User: The target is the putative ribonuclease H-like domain-containing protein from Rosa chinensis.

Target sequence: MGKIGAGGVIRSHDGSWVAGFYANLGSGSVLQSEAWGLLLGLKLAYDNQCSHLYVESDSETLINMVKNGVDEVHPLKTILNCCSFLQQKFLSFDIRHTYREVNVVADILSKDGLQAEAGVHVMLHPPPQVINSLLDDLCEFPRVRIVNSEV

Starting minibinder: QSIFEAVFDEAFKKFVAELKETGPDNISELLEKFLDDVSDKLDSDDDEFFFELFEYLEKIEEAIQKQ

Predicted structure:
């Protein structure tokens, strides 16, 4: 069991910052950090009066558990039930997979969680460490990918 | 005090006691114990469950920061 952190960001439809968080969750599994990250993100969205929510996660396993449920003996059943109930509080809800490279802000925040004091840290304004990544996401800079094949 | 609040308050006192004893290195385990304890005693499909859960998550955060 290694150290786990979670991070998330809520942006309005135009890309503006609504709120973000990072959390030091102590020791645990990656899947635990993903489930807690979702619950904390949904709670933050609910607290900020979001009505229509599109959730993006780089965890296909988490997304499958949210969409399909888990059996009654699954160790994360209670957290996932809370997520499922909370998602019903939004006027519309969707969850989809995204790759980590488009979740750069959330990835930075999750790493900040590993270095923070224990618990959840909520931010109503974007912290300095994510400012450049927010601008990159909004501008959708073209990427040039050069692939070399070597033996 | 509602039955939901009473159950959550008891579980919260256990959380605080264990947090003081072990420190924050096991916080995910302590959180899961807290959540399992209340969900075993209450109907987690009830709106009052989630109202109390959100109130007590804030109390939990305050307790962690006092560590």
């Amino acid at each position: 069991m290694g150290k786990i952190g979670a991070g998330g960001v809520i942006r309005s439809h135009d890309g503006s910052w609504v709120a973000g968080f990072y959390a030091n969750l102590g020791s645990g599994s990656v899947l635990q950090s993903e489930a807690w990250g979702l619950l904390l993100g949904l709670k933050l969205a609910y607290d900020n009066q979001c009505s229509h929510l599109y959730v993006e996660s780089d965890s296909e396993t988490l997304i499958n558990m949210v969409k399909n449920g888990v059996d009654e003996v699954h160790p994360l059943k209670t957290i996932l039930n809370c997520c499922s109930f909370l998602q019903q509080k939004f006027l519309s809800f969707d969850i989809r997979h995204t790759y980590r490279e488009v979740n750069v802000v959330a990835d930075i925040l999750s790493k900040d969680g590993l270095q923070a004091e224990a618990g959840v840290h909520v931010m109503l304004h974007p912290p300095p460490q994510v400012i450049n990544s927010l601008l990159d996401d909004l501008c959708e800079f073209p990427r040039v990918r050069i692939v070399n094949s070597e033996v | 005090q509602s039955i939901f609040e009473a159950v959550f308050d008891e579980a919260f006192k256990k959380f605080v006691a264990e947090l003081k004893e072990t420190g924050p290195d096991n916080i995910s385990e302590l959180l899961e114990k807290f959540l399992d304890d209340v969900s075993d005693k209450l109907d987690s499909d009830d709106d009052e469950f989630f109202f109390e859960l959100f109130e007590y998550l804030e109390k939990i955060e305050e307790a962690i920061q006092k560590q």

Reply: All structures and outcomes here are predicted by models and have not been checked by experiment.

User: What does Asp47→Trp do to the starting binder?

Reply: This design is expected to be a much weaker binder. In the binder's third helix, Asp47 rests against target Phe85, and tryptophan does too, so that contact does not explain the drop. Losing a negative charge near target Lys89 may contribute.

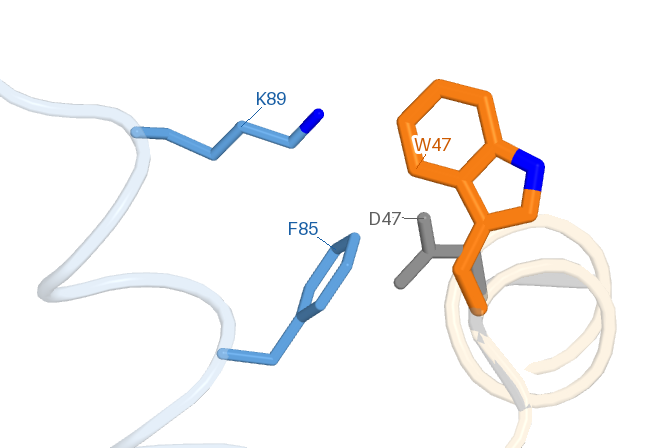
Asp47→Trp near target Phe85 and Lys89, with the old binder overlaid on the new pose, the old side chain gray, the new one orange and target residues blue. Each close-up shows one of several predicted models, with close polar atoms joined by dashes; only those that persist from model to model count as bonds in the text.

User: How about Glu58→Leu?

Reply: A much weaker binder is expected. Glu58, in the binder's third helix, forms a salt bridge with target Lys43, though it also lies near the negative charge of target Asp47. Leucine cannot pair with a lysine, but the binder can no longer be placed reliably, leaving its new contacts unknown.

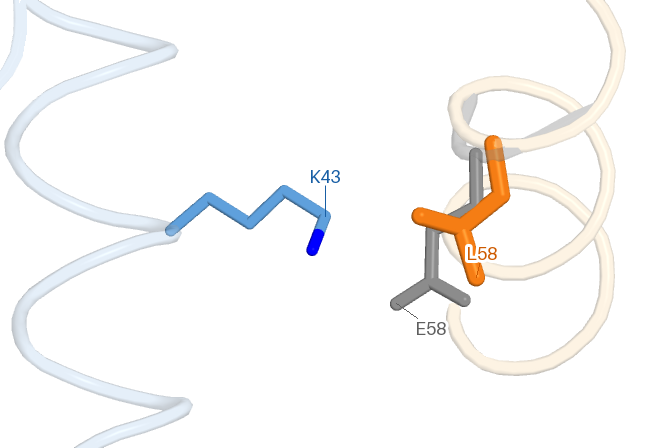
Glu58→Leu beside target Lys43.

User: And Leu35→Trp?

Reply: It is also expected to bind far more weakly, so the starting design remains the running best. Leu35, in the binder's second helix, nestles against target Trp36, Thr78 and Ile79. With tryptophan, no dependable arrangement of the complex emerges, perhaps because its rings are too bulky for this patch.

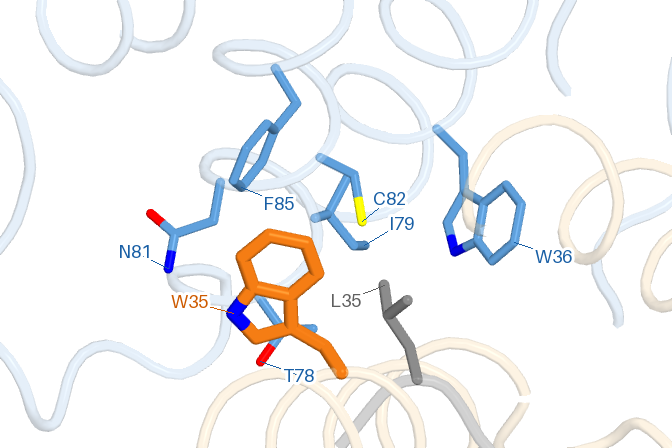
Leu35→Trp among target Trp36, Thr78, Ile79 and their neighbors.

User: What happens with Leu57→Met?

Reply: Expected binding is about the same, and the change is not kept. Leu57, in the binder's third helix, only grazes target Lys43, whereas the flexible methionine lies against both that lysine and target Leu39. Extra contact alone need not improve a design.

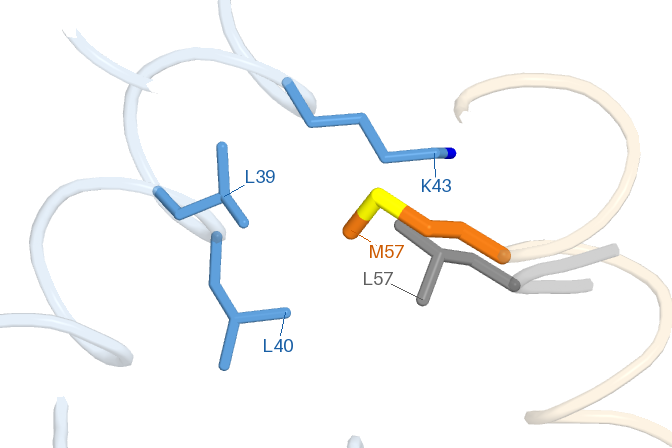
Leu57→Met near target Leu39, Leu40 and Lys43.

User: What about Leu31→Val?

Reply: This design is expected to be a stronger binder and becomes the running best. Both side chains meet target Trp36 from the binder's second helix. Elsewhere, binder Phe51 gains contact with target Phe85, and binder Phe54 with target Leu39 and Phe85, while binder Ser28 loses its backbone-to-backbone hydrogen bond with target Leu25. The smaller valine may let the third helix settle closer to the target.

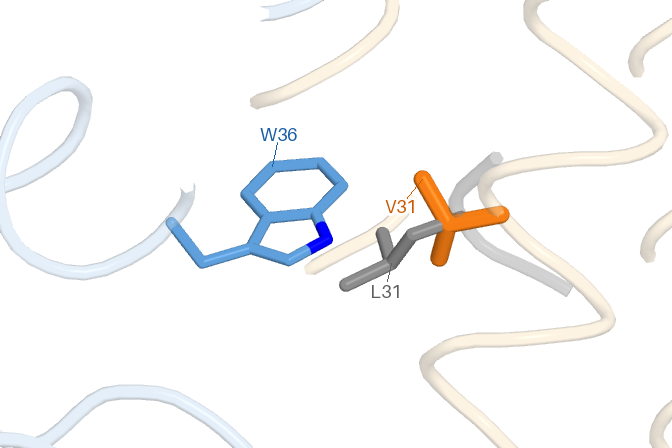
Leu31→Val beside target Trp36.

User: With Val31 carried forward, what does Ser28→Ala do?

Reply: A stronger binder is expected, making this the running best. At the start of the binder's second helix, Ser28 hydrogen-bonds to the backbone of target Leu25. Alanine sits against that leucine and restores the bond between the backbones, although binder Ile27 loses touch with target Ala118. A small nonpolar side chain seems to suit this close approach of the chains.

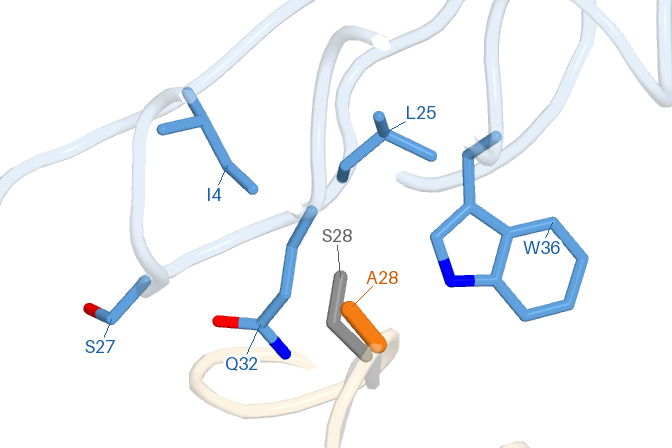
Ser28→Ala with target Ile4, Leu25, Ser27, Gln32 and Trp36.

User: How does Glu32→Ile fare?

Reply: It is expected to be a far weaker binder. From the binder's second helix, Glu32 hydrogen-bonds to target Gln32 and Trp36 and lies against both, as well as target Ile79. Isoleucine touches only the glutamine, and its side chain cannot hydrogen-bond. Gains elsewhere, including a salt bridge from binder Asp25 to target Lys3, apparently do not compensate.

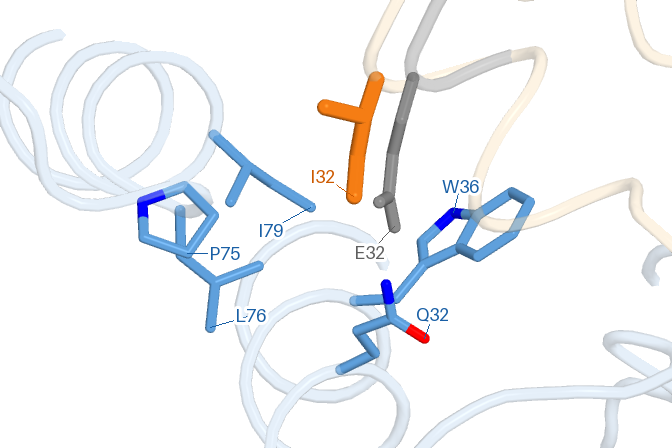
Glu32→Ile near target Gln32, Trp36, Pro75, Leu76 and Ile79.

User: And Val31→Ile?

Reply: Weaker binding is expected, so valine stays. Both residues touch target Trp36, and the contacts offer no clear explanation. Since leucine also does worse than valine, the inference is that this position prefers the smaller side chain.

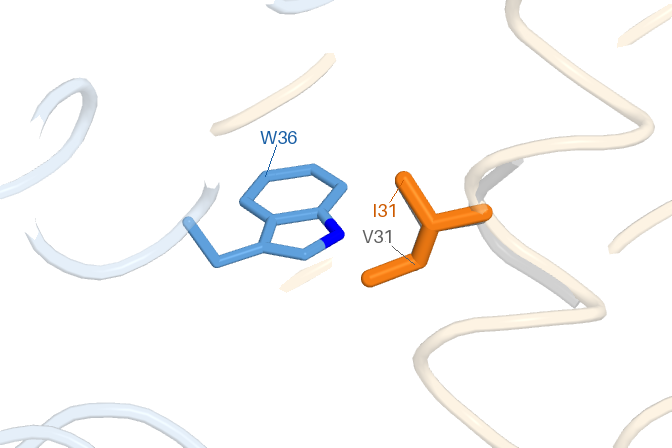
Val31→Ile beside target Trp36.

User: What comes of Leu35→Ser?

Reply: The design is expected to be a much weaker binder, and its placement on the target becomes uncertain. Small, polar serine probably cannot replace leucine's hydrophobic contact with target Trp36, Thr78 and Ile79.

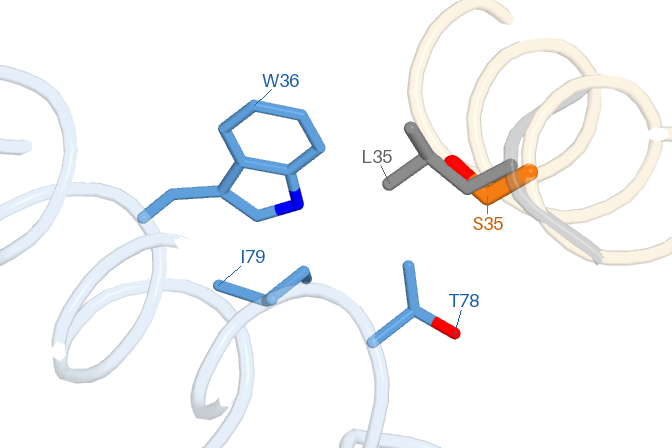
Leu35→Ser near target Trp36, Thr78 and Ile79, with the variant overlaid on the earlier design's pose.

User: What about Leu35→Val?

Reply: It is expected to bind about as well as the running best, which keeps its leucine. Valine holds on to target Thr78 and Ile79 but no longer reaches Trp36, and binder Asp36 replaces binder Ser39 in hydrogen-bonding to that threonine. Alongside the tryptophan and serine results, this suggests a need for a moderately sized hydrophobic residue.

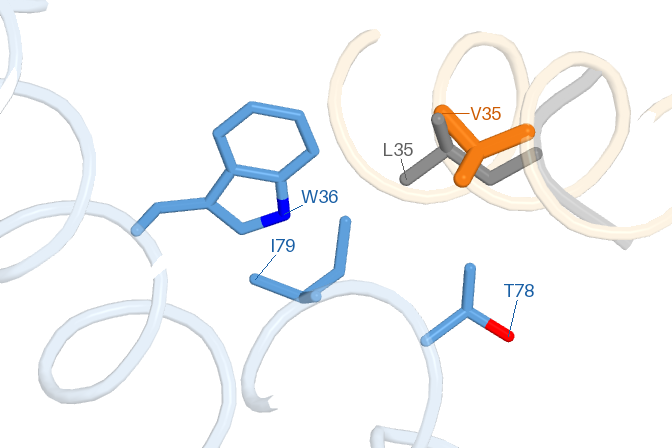
Leu35→Val with target Trp36, Thr78 and Ile79.

User: What does Ala28→Asn do?

Reply: A far weaker binder is expected. Asparagine gives up alanine's contacts with target Leu25 and instead hydrogen-bonds to target Gln32, Trp36 and the Ser27 backbone. Meanwhile, binder Glu32 loses its hold on target Trp36. The larger polar residue may be competing with that glutamate for partners.

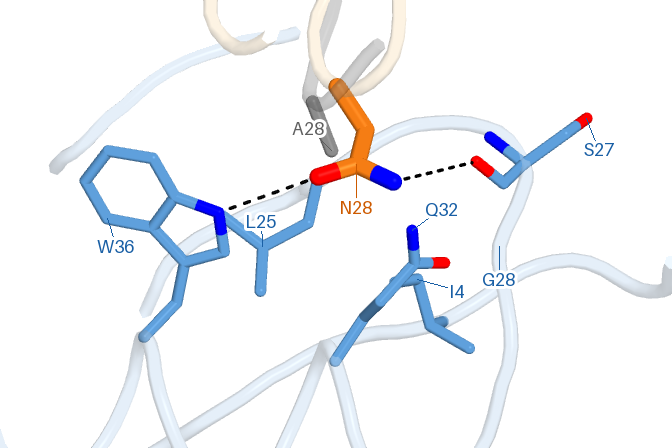
Ala28→Asn among target Leu25, Ser27, Gln32, Trp36 and their neighbors.

User: And Phe54→Leu?

Reply: This one is expected to be a weaker binder. Phe54, in the binder's third helix, spans target Leu39, Lys43, Phe85 and Leu86, while leucine meets only target Tyr46. Binder Leu35 also loses contact with target Trp36 and Thr78. The broad aromatic ring probably fills this surface better and helps seat the neighboring helix.

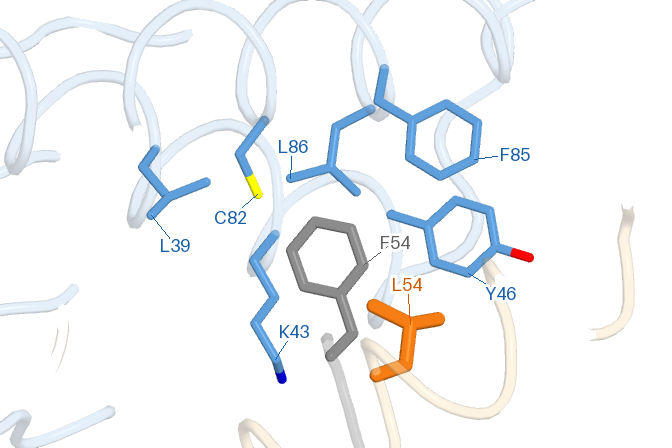
Phe54→Leu with target Leu39, Lys43, Tyr46, Cys82, Phe85 and Leu86.

User: How does Glu58→Met turn out?

Reply: Binding is expected to be much weaker. The salt bridge to target Lys43 disappears, and methionine finds no lasting partner. Binder Asp47 and Phe51 also come away from target Phe85. As with leucine here, removing the charge seems to cost more than any relief from repulsion by target Asp47.

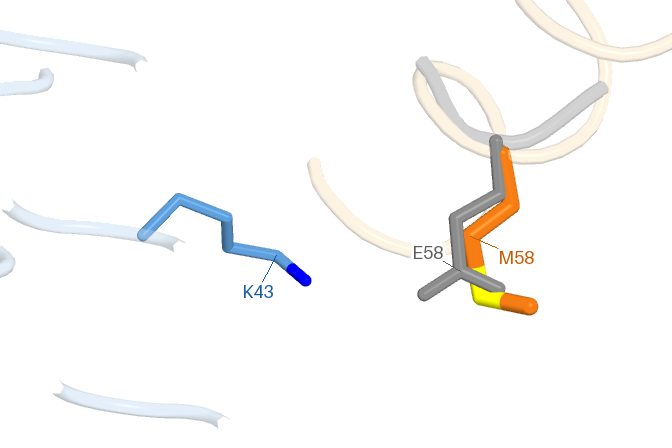
Glu58→Met beside target Lys43.

User: What about Glu32→Asp?

Reply: It is expected to be a much weaker binder. Aspartate keeps the charge and the hydrogen bond to target Gln32, but loses the bond to target Trp36 and glutamate's close fit against both residues and target Ile79. Being a carbon shorter, it likely lacks the necessary reach.

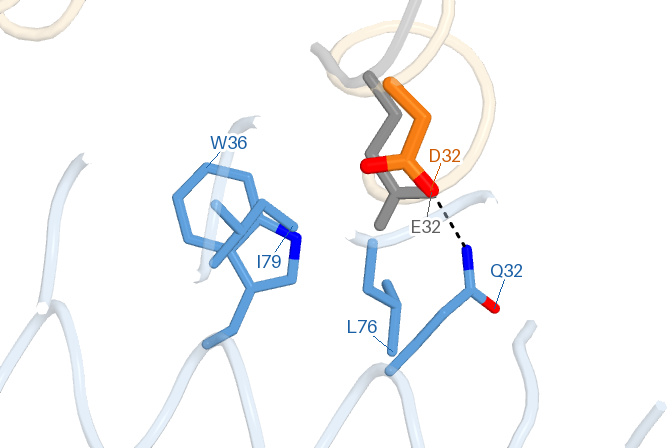
Glu32→Asp near target Gln32, Trp36, Leu76 and Ile79.

User: What happens with Asp25→Ile?

Reply: Far weaker binding is expected. This binder loop position keeps its backbone hydrogen bond to target Ser27, so its own contacts do not explain the result. The effect may be indirect, since binder Ile27 shifts from target Leu25 to Ala118 and binder Asp47 leaves target Phe85.

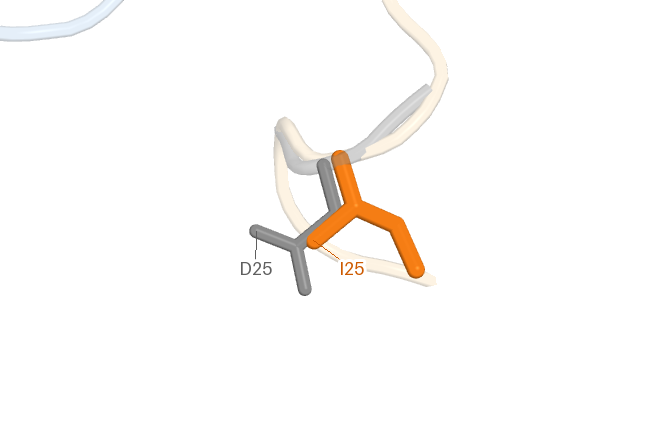
Asp25→Ile, with no target residue close enough to draw.

User: And Glu61→Asn?

Reply: This design is expected to be a stronger binder, so Asn61 joins Val31 and Ala28 in the running best. Glu61, in the binder's third helix, touches target Gly119 and Val120 and hydrogen-bonds to the valine's backbone. Asparagine keeps the valine interactions and lets go of the glycine, while binder Phe54 replaces binder Leu53 against target Cys82. A shorter, neutral amide may suit this backbone better, though the contacts do not settle the reason.

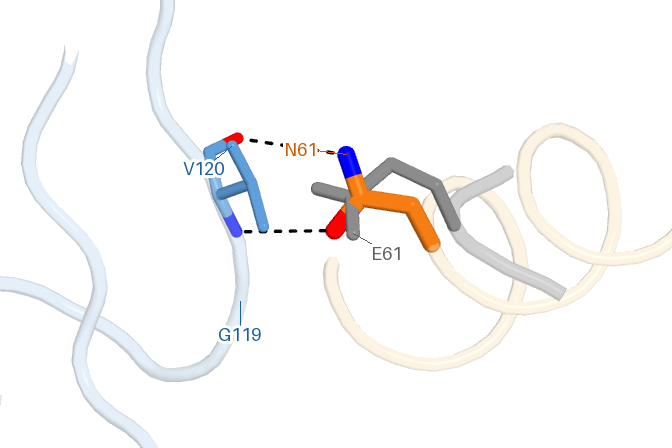
Glu61→Asn beside target Gly119 and Val120.

User: What does Glu32→Ile do with Asn61 present?

Reply: A weaker binder is expected in this setting too. Isoleucine merely touches target Gln32, giving up glutamate's hydrogen bonds to target Gln32 and Trp36 and its contact with Ile79. Binder Ala28 also loses its backbone bond to target Leu25. This supports the case for a long polar side chain at binder position 32.

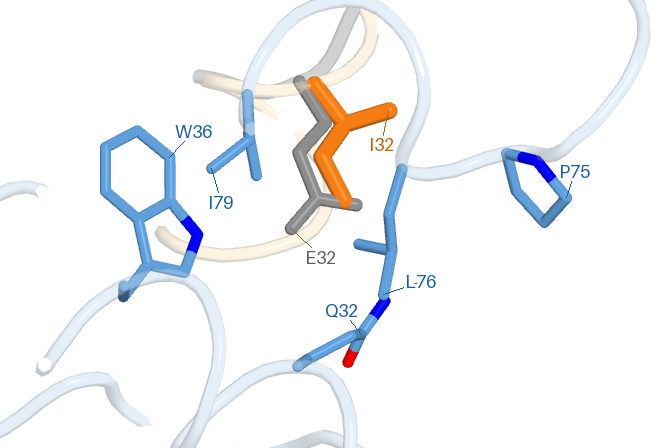
Glu32→Ile with target Gln32, Trp36, Pro75, Leu76 and Ile79.

User: How about Val31→Lys?

Reply: It is expected to bind more weakly. Lysine still lies against target Trp36, and binder Leu57 now does too, but binder Glu32 no longer rests on that ring. A long, charged side chain may disturb the fit, consistent with valine also outperforming the larger leucine and isoleucine.

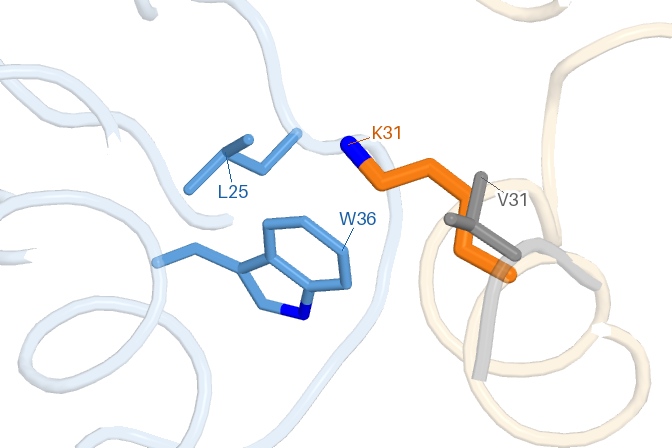
Val31→Lys near target Leu25 and Trp36.

User: And Gln65→Lys?

Reply: Expected binding is essentially unchanged, and glutamine stays. Near the end of the binder's third helix, Gln65 hydrogen-bonds to the backbone of target Val120, whereas lysine only brushes target Ala118, Val120 and His121. That peripheral bond appears to add little.

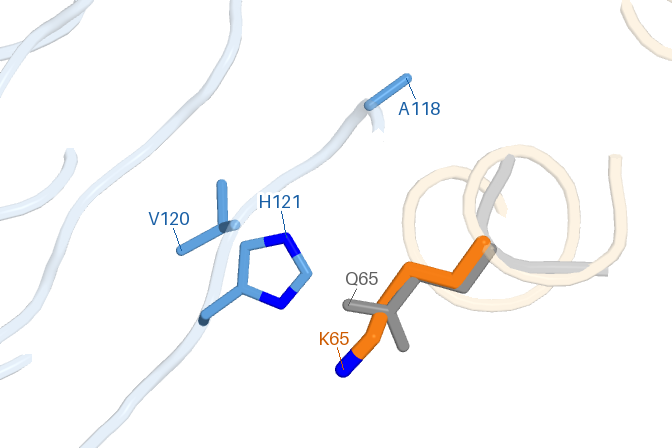
Gln65→Lys near target Ala118, Val120 and His121.

User: Which design is best overall?

Reply: The one carrying Ser28→Ala + Leu31→Val + Glu61→Asn. It is expected to be a much stronger binder than the starting design, and its interface is predicted with confidence.

Final sequence: QSIFEAVFDEAFKKFVAELKETGPDNIAELVEKFLDDVSDKLDSDDDEFFFELFEYLEKINEAIQKQ

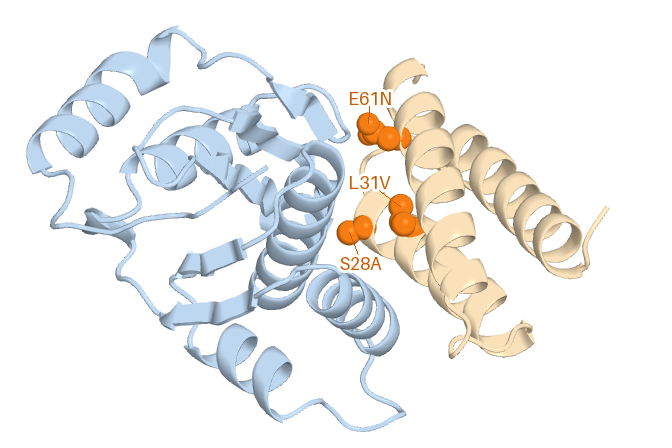
The whole final complex, with the target pale blue, the binder pale orange and the side chains that differ from the start as orange spheres.

User: What does this target want from a binder?

Reply: The predictions favor a closely fitted second helix around target Trp36. On the binder, that means alanine at 28, where the backbone pairs with target Leu25, compact valine at 31, and leucine or valine at 35 against target Thr78 and Ile79. Binder position 32 does best with glutamate, which can hydrogen-bond to both target Gln32 and Trp36.

Along the binder's third helix, they favor aromatic Phe54 over target Leu39, Phe85 and Leu86, and Asn61 at the backbone of target Val120. Binder Phe50 and Phe51 also meet target Phe85, though no change tests them. Binder Asp25, Asp47 and Glu58 are best left acidic. In the final complex, binder Asp47 pairs with target Lys89, but Glu58 no longer shows its salt bridge to target Lys43, so its role is less certain.

The predictions argue against hydrophobic replacements for those acids, larger residues at binder positions 28 and 31, shorter ones at 32, very bulky or small polar ones at 35, and trading the ring at 54 for leucine.